Client: The target is UPF0150 protein jhp_0960 from Helicobacter pylori.

Target sequence: MLINAVIEKDENGYFAFVPFLKGCVSQGKSYEEALRNIKEAIELYLGDLEADELAFLSKKNSVIAPIEIAFA

Starting minibinder: SESLIALAKILREAVKTTNADDFRGIQKLLLKVLLQLRKGVKRGTATQEEKAFVEEVFEEAFEKLKDKLNSPQRRVVEIYVEEVRAVAAQ

Consultant: All structures and binding effects here are predictions from modelled interfaces, not measurements.

Client: What do the binder substitutions Leu34Phe and Lys39Arg do?

Consultant: Leu34 has no steady contact, and Lys39 pairs with target Asp48. Predicted binding is improved, making this the working design. Phe34 reaches target Lys22 and Gly23, while Arg39 bridges to target Asp48 and Glu50. Either could contribute.

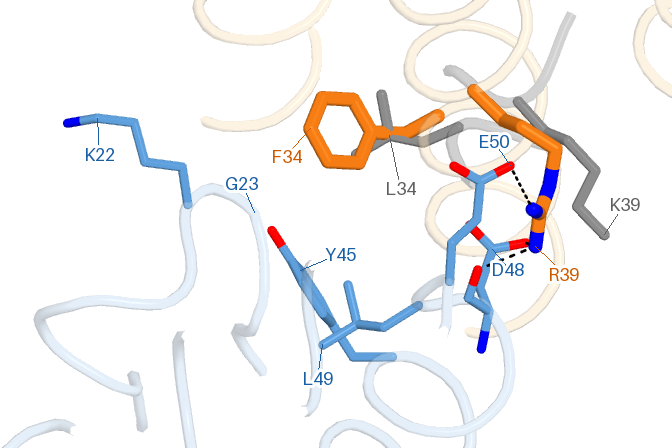
Leu34Phe and Lys39Arg (old side chains gray, new orange) with target Lys22, Gly23, Asp48 and Glu50 (blue). The close-ups each come from a single predicted structure, whose polar contacts are dashed; the text counts only contacts that most of the models share.

Client: What about Leu31Met with Leu35Tyr?

Consultant: Leu31 rests against target Ala41 and Leu44, and Leu35 against target Tyr45 and Asp48. The pair comes out far behind in the prediction. Those contacts persist and Tyr35 adds target Leu44, so perhaps the longer side chains fit this helix poorly.

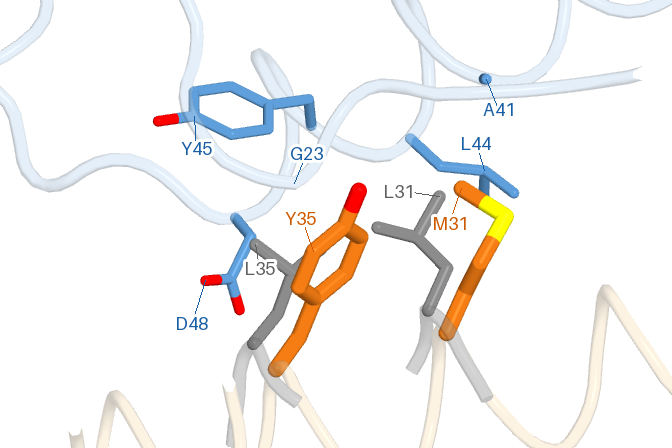
Leu31Met and Leu35Tyr with target Ala41, Leu44, Tyr45 and Asp48.

Client: And Lys32Tyr with Pro72Met?

Consultant: Lys32 grazes target Leu44; Pro72 lies along target Asn12 through Phe15. Predicted binding is reduced. Tyr32 stays peripheral, and Met72 trades target Asn12 for Gln27. Nearby bonds to target Glu8 and Asp10 disappear, possibly disturbed by methionine's length.

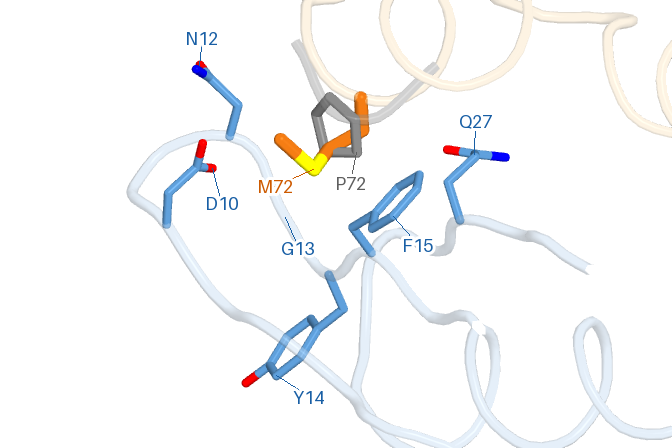
Pro72Met with target Asn12, Tyr14, Phe15 and Gln27.

Client: How do Phe23Thr and Arg24Asn fare?

Consultant: Phe23 touches target Gln27, and Arg24 pairs with target Glu40. Predicted binding is unchanged. Thr23 makes little contact, but Asn24 hydrogen-bonds to target Gln27, Glu33 and Asn37, which may compensate.

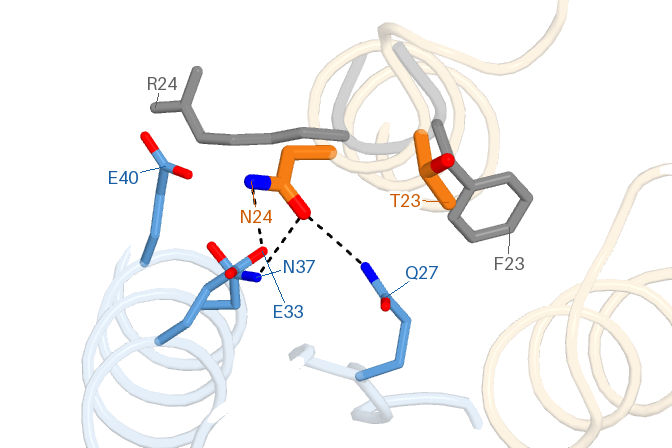
Phe23Thr and Arg24Asn with target Gln27, Glu33, Asn37 and Glu40.

Client: What does Gln27Glu do alone?

Consultant: The binder's Gln27 hydrogen-bonds to the backbone of target Val25. The calculation slightly favors this step, which becomes the working design. Glu27 bonds to target Ser26 and Gln27, including the latter's backbone, suggesting that a strong hydrogen-bond acceptor suits this strand.

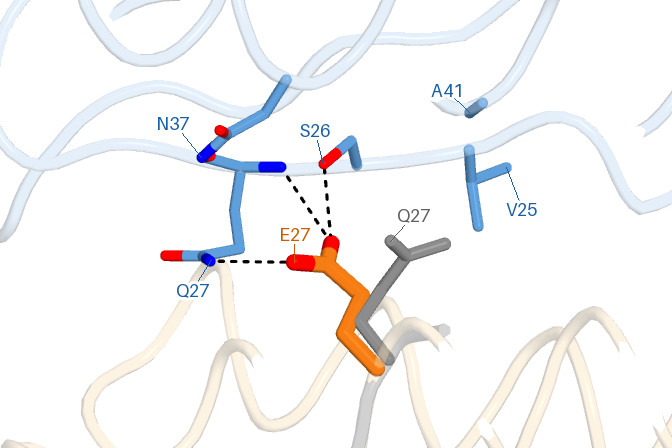
Gln27Glu with target Val25, Ser26 and Gln27.

Client: And Lys42Arg, Glu55Gln and Asn70Leu together?

Consultant: Lys42 bridges to target Glu50, Asp52 and Glu53, Glu55 has no steady partner, and Asn70 touches target Asn12. The prediction stays level. Arg42 trades target Asp52 for Asp48, probably an equivalent charge pairing, while Gln55 and Leu70 behave like their predecessors.

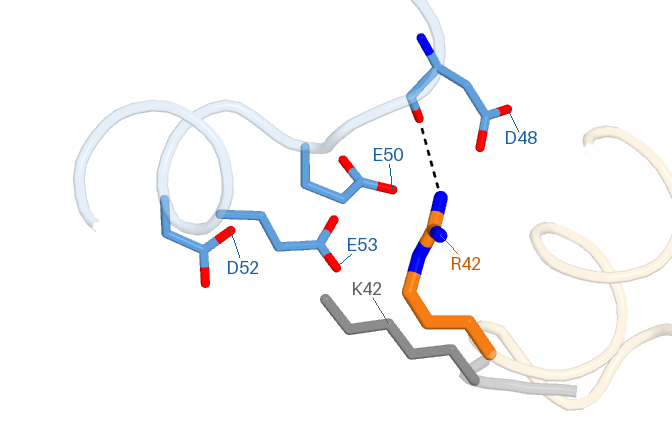
Lys42Arg with target Asp48, Glu50, Asp52 and Glu53.

Client: What if Lys42Arg comes with Ile79Val and Tyr80Leu?

Consultant: Lys42 meets those same acids; Ile79 touches target Phe15 and Val25; Tyr80 contacts target Val25 and bonds to Gly23's backbone. This comes out slightly ahead in the prediction and is carried forward. Arg42 keeps the salt bridges, Val79 touches target Val25, and Leu80 covers target Gly23 and Val25. Smaller nonpolar residues may fit better, though no substitution is isolated.

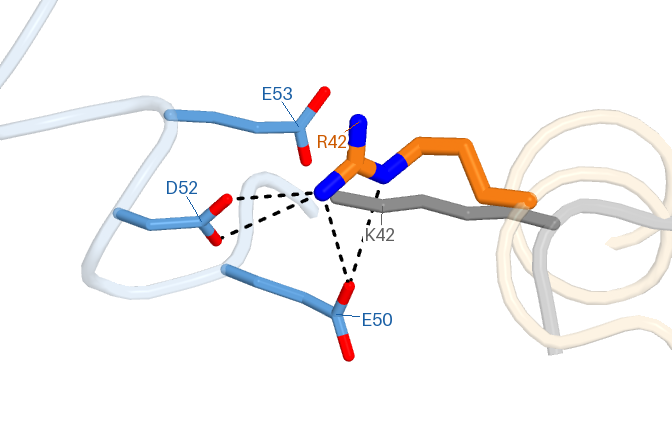
Lys42Arg with target Glu50, Asp52 and Glu53.

Client: How about Arg24Gln, Arg39Lys and Pro72Asn?

Consultant: Arg24 engages target Ser26, Asn37 and Glu40; Arg39, target Asp48; and Pro72, target Asn12 through Phe15. Predicted binding is unchanged. Gln24 retains target Asn37, Lys39 keeps the salt bridge, and Asn72 bonds to target Asp10, perhaps offsetting the losses.

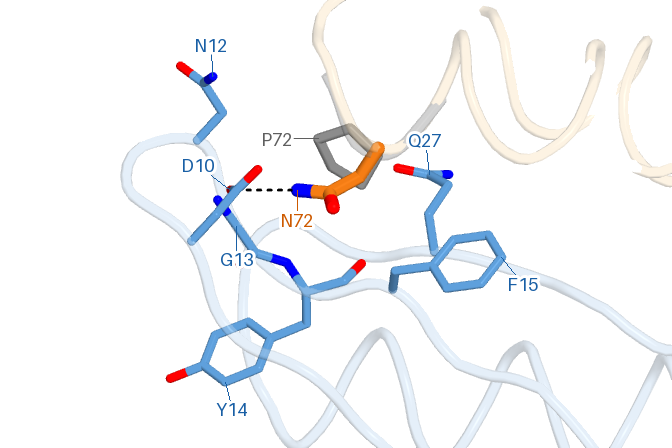
Pro72Asn with target Asp10, Tyr14 and Phe15.

Client: And Arg24Leu with Arg42Lys?

Consultant: Arg24 has those polar partners, and Arg42 bridges to target Glu50, Asp52 and Glu53. The calculation shows no preference. Leu24 merely leans on target Asn37, and Lys42 loses the Glu53 bridge, so Arg24's bonds look dispensable.

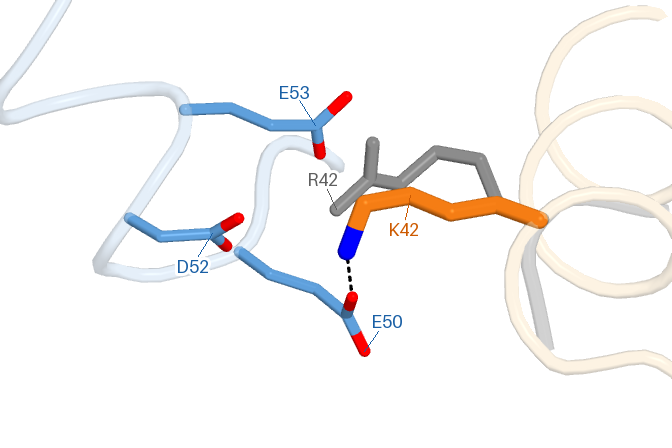
Arg42Lys with target Glu50, Asp52 and Glu53.

Client: What happens with Val76Gln?

Consultant: Val76 nestles among target Phe15, Val25, Ser26 and Gln27. The substitution is predicted to impair binding. Gln76 bonds to the backbone of target Val25 but loses Phe15 and Gln27. This site appears to prefer compact nonpolar packing to an added hydrogen bond.

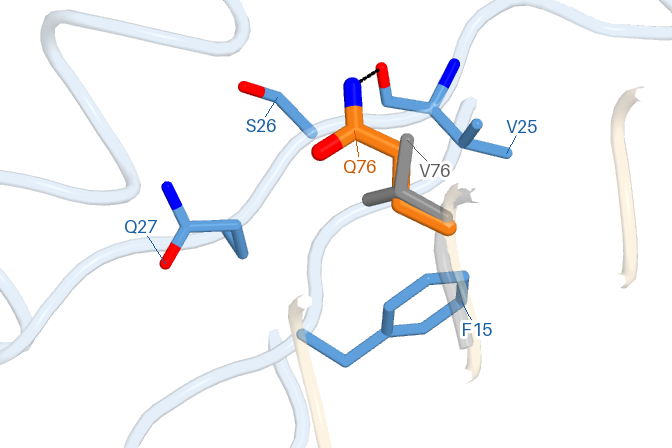
Val76Gln with target Phe15, Val25, Ser26 and Gln27.

Client: And Arg42Lys with Glu55Gln?

Consultant: Arg42 meets the target's acidic cluster; Glu55 has no steady contact. Predicted binding is unchanged. Lys42 still pairs with target Glu50 and Asp52, which apparently suffices, and Gln55 stays unengaged.

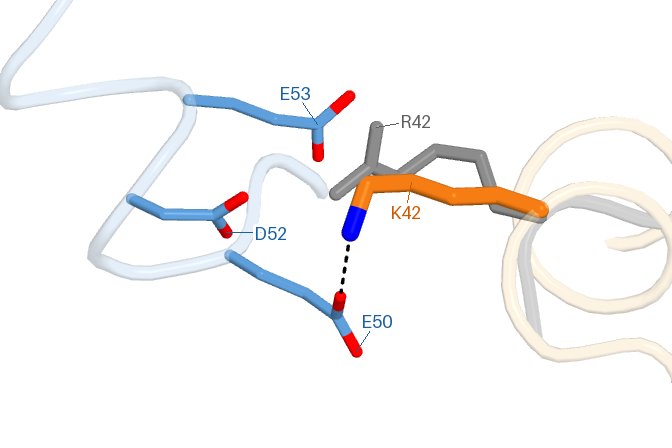
Arg42Lys beside target Glu50, Asp52 and Glu53.

Client: What about Arg42Lys, Asn70Leu and Val81Thr?

Consultant: Arg42 faces that cluster, Asn70 touches target Asn12, and Val81 lacks a partner. This step ties in the prediction. Lys42 retains charge pairing, Leu70 only brushes target Asn12, and Thr81 gains nothing, suggesting that the latter two positions contribute little.

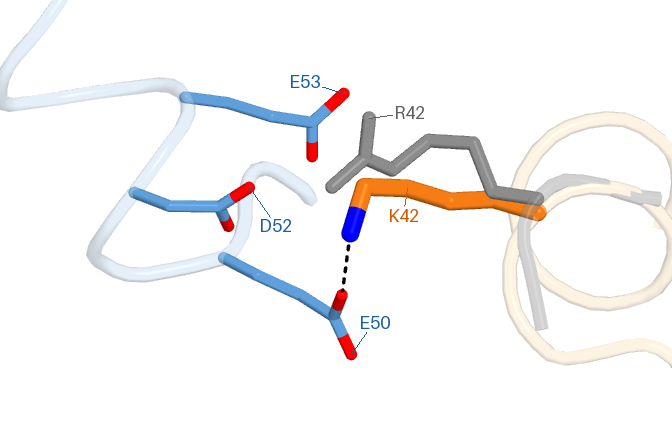
Arg42Lys near target Glu50, Asp52 and Glu53.

Client: How does Arg39His do?

Consultant: Arg39 forms a salt bridge with target Asp48. Histidine is disfavored by the calculation. It scarcely reaches target Asp48 and Glu50, probably because it is shorter and mostly uncharged.

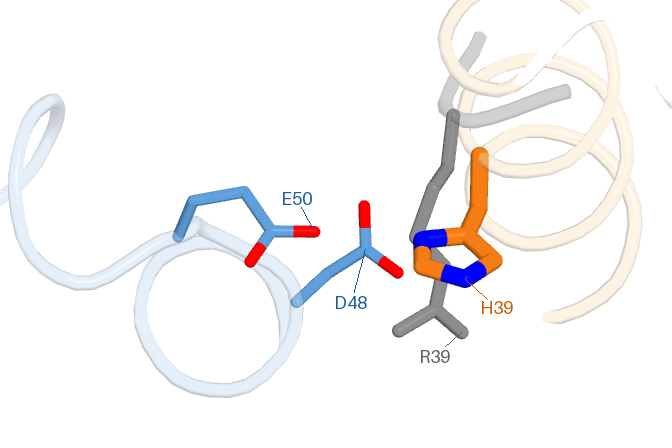
Arg39His with target Asp48 and Glu50.

Client: And Arg42Lys by itself?

Consultant: Arg42 pairs with target Glu50, Asp52 and Glu53. Predicted binding is unchanged. Lys42 bridges to Glu50 and Asp52 and still touches Glu53, so either positive side chain seems adequate.

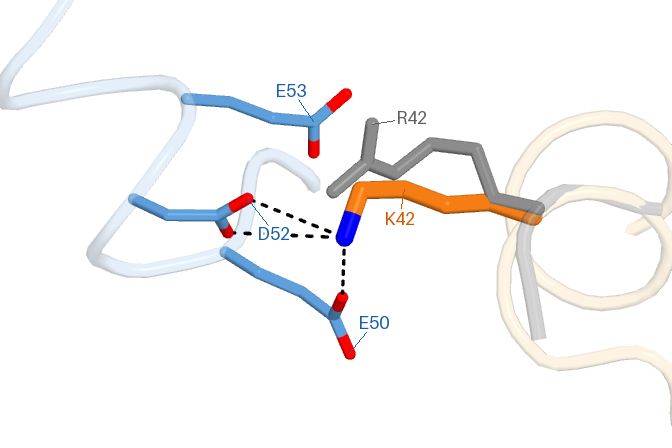
Arg42Lys alongside target Glu50, Asp52 and Glu53.

Client: What about Arg85Lys?

Consultant: Arg85 has no lasting target contact. The prediction stays level. Lys85 has none either, which likely explains the result.

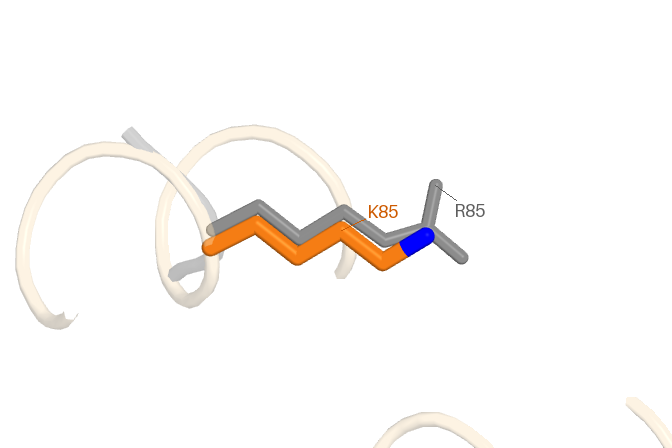
Arg85Lys, with no target residue close enough to draw.

Client: And Phe23Ala, Arg42Asn and Leu80Arg?

Consultant: Phe23 touches target Gln27; Arg42, the acidic cluster; and Leu80, target Gly23 and Val25. Predicted binding is reduced. Ala23 and Asn42 lose steady contact, while Arg80 replaces packing with hydrogen bonds to target Tyr45 and Gly23's backbone. Lost charge pairing, lost packing or both could be responsible.

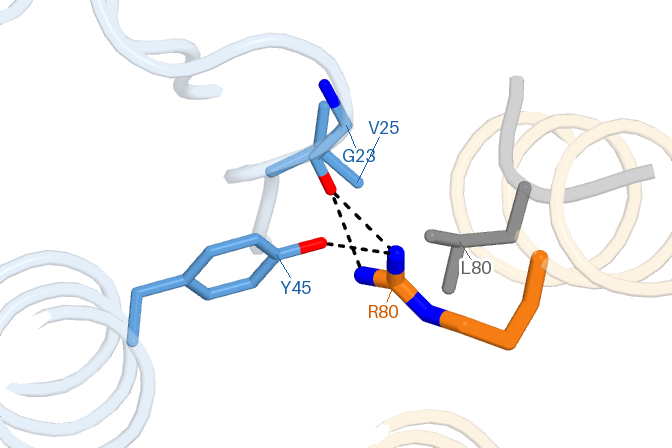
Leu80Arg with target Gly23, Val25 and Tyr45.

Client: What does Arg75Tyr do?

Consultant: Arg75 pairs with target Glu8 and lies against target Phe15. The calculation favors neither version. Tyr75 keeps only the Phe15 contact, so the salt bridge appears optional.

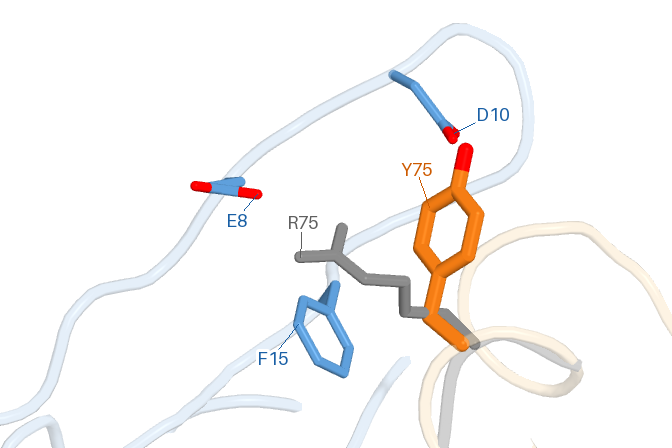
Arg75Tyr with target Glu8, Asp10 and Phe15.

Client: And Arg42Lys with Pro72Ala?

Consultant: Arg42 meets the acids, and Pro72 lines target Asn12 through Phe15. Predicted binding is unchanged. Lys42 preserves charge pairing, and Ala72 still touches target Gly13, Tyr14 and Phe15, suggesting that a small residue is enough.

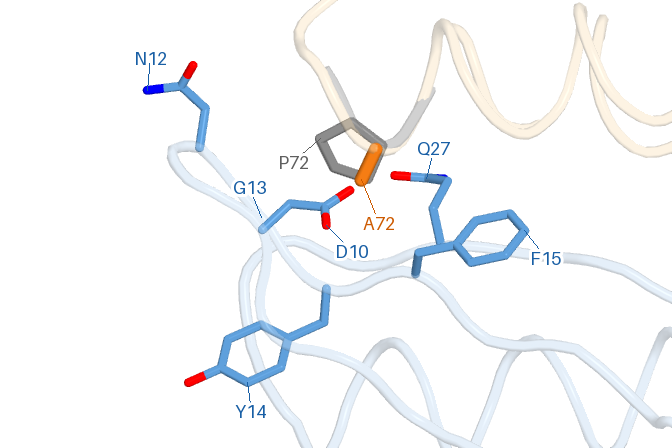
Pro72Ala with target Asn12, Gly13, Tyr14 and Phe15.

Client: How about Phe34Val with Gln73Ser?

Consultant: Phe34 covers target Lys22 and Gly23; Gln73 touches target Gln27. The pair comes out even in the prediction. Val34 loses contact, while Ser73 hydrogen-bonds to target Gln27. Either that bond compensates or the ring contributes little.

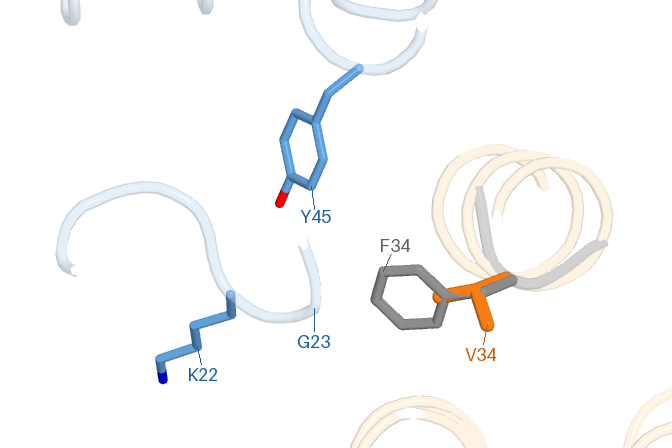
Phe34Val with target Lys22, Gly23 and Tyr45.

Client: Which design ranks highest overall?

Consultant: The working design carrying Gln27Glu, Leu34Phe, Lys39Arg, Lys42Arg, Ile79Val and Tyr80Leu. Its predicted binding is greatly improved over the start, and its interface is modelled with confidence.

Final sequence: SESLIALAKILREAVKTTNADDFRGIEKLLLKVFLQLRRGVRRGTATQEEKAFVEEVFEEAFEKLKDKLNSPQRRVVEVLVEEVRAVAAQ

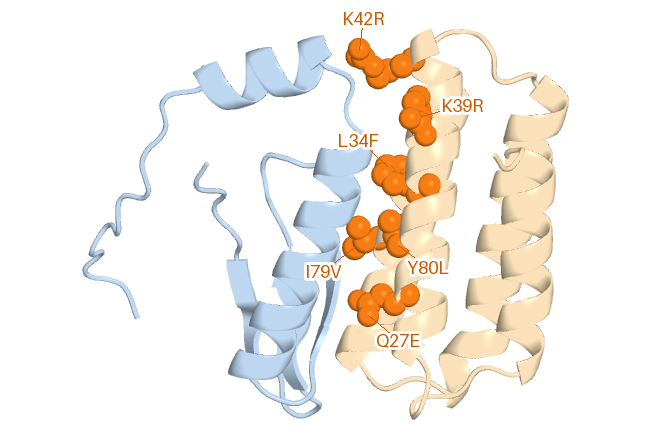
The final complex, with the target pale blue, the binder pale orange and side chains that differ from the start as orange spheres.

Client: So what does this target want from a binder?

Consultant: The predictions favor two helices presenting a compact nonpolar center. Binder Leu31 and Leu35 meet the target helix at Ala41, Leu44 and Tyr45, while binder Val76, Val79 and Leu80 gather around target Val25. Alongside, glutamate at binder position 27 is slightly favored, accepting hydrogen bonds from target Ser26 and Gln27.

They also favor long, positive side chains at binder positions 39 and 42, facing the target's acids from Asp48 to Glu53; lysine and arginine both appear to serve. Binder position 72 accommodates proline, alanine or asparagine, and positions 24, 55, 70, 75, 81 and 85 tolerate the substitutions tried.

The clearest things to avoid in the binder are glutamine at 76 and histidine at 39, each disfavored alone. The calculation also strongly disfavors Leu31Met with Leu35Tyr, and disfavors both Lys32Tyr with Pro72Met and the combination of Phe23Ala, Arg42Asn and Leu80Arg, though none of those losses can be assigned to a single substitution.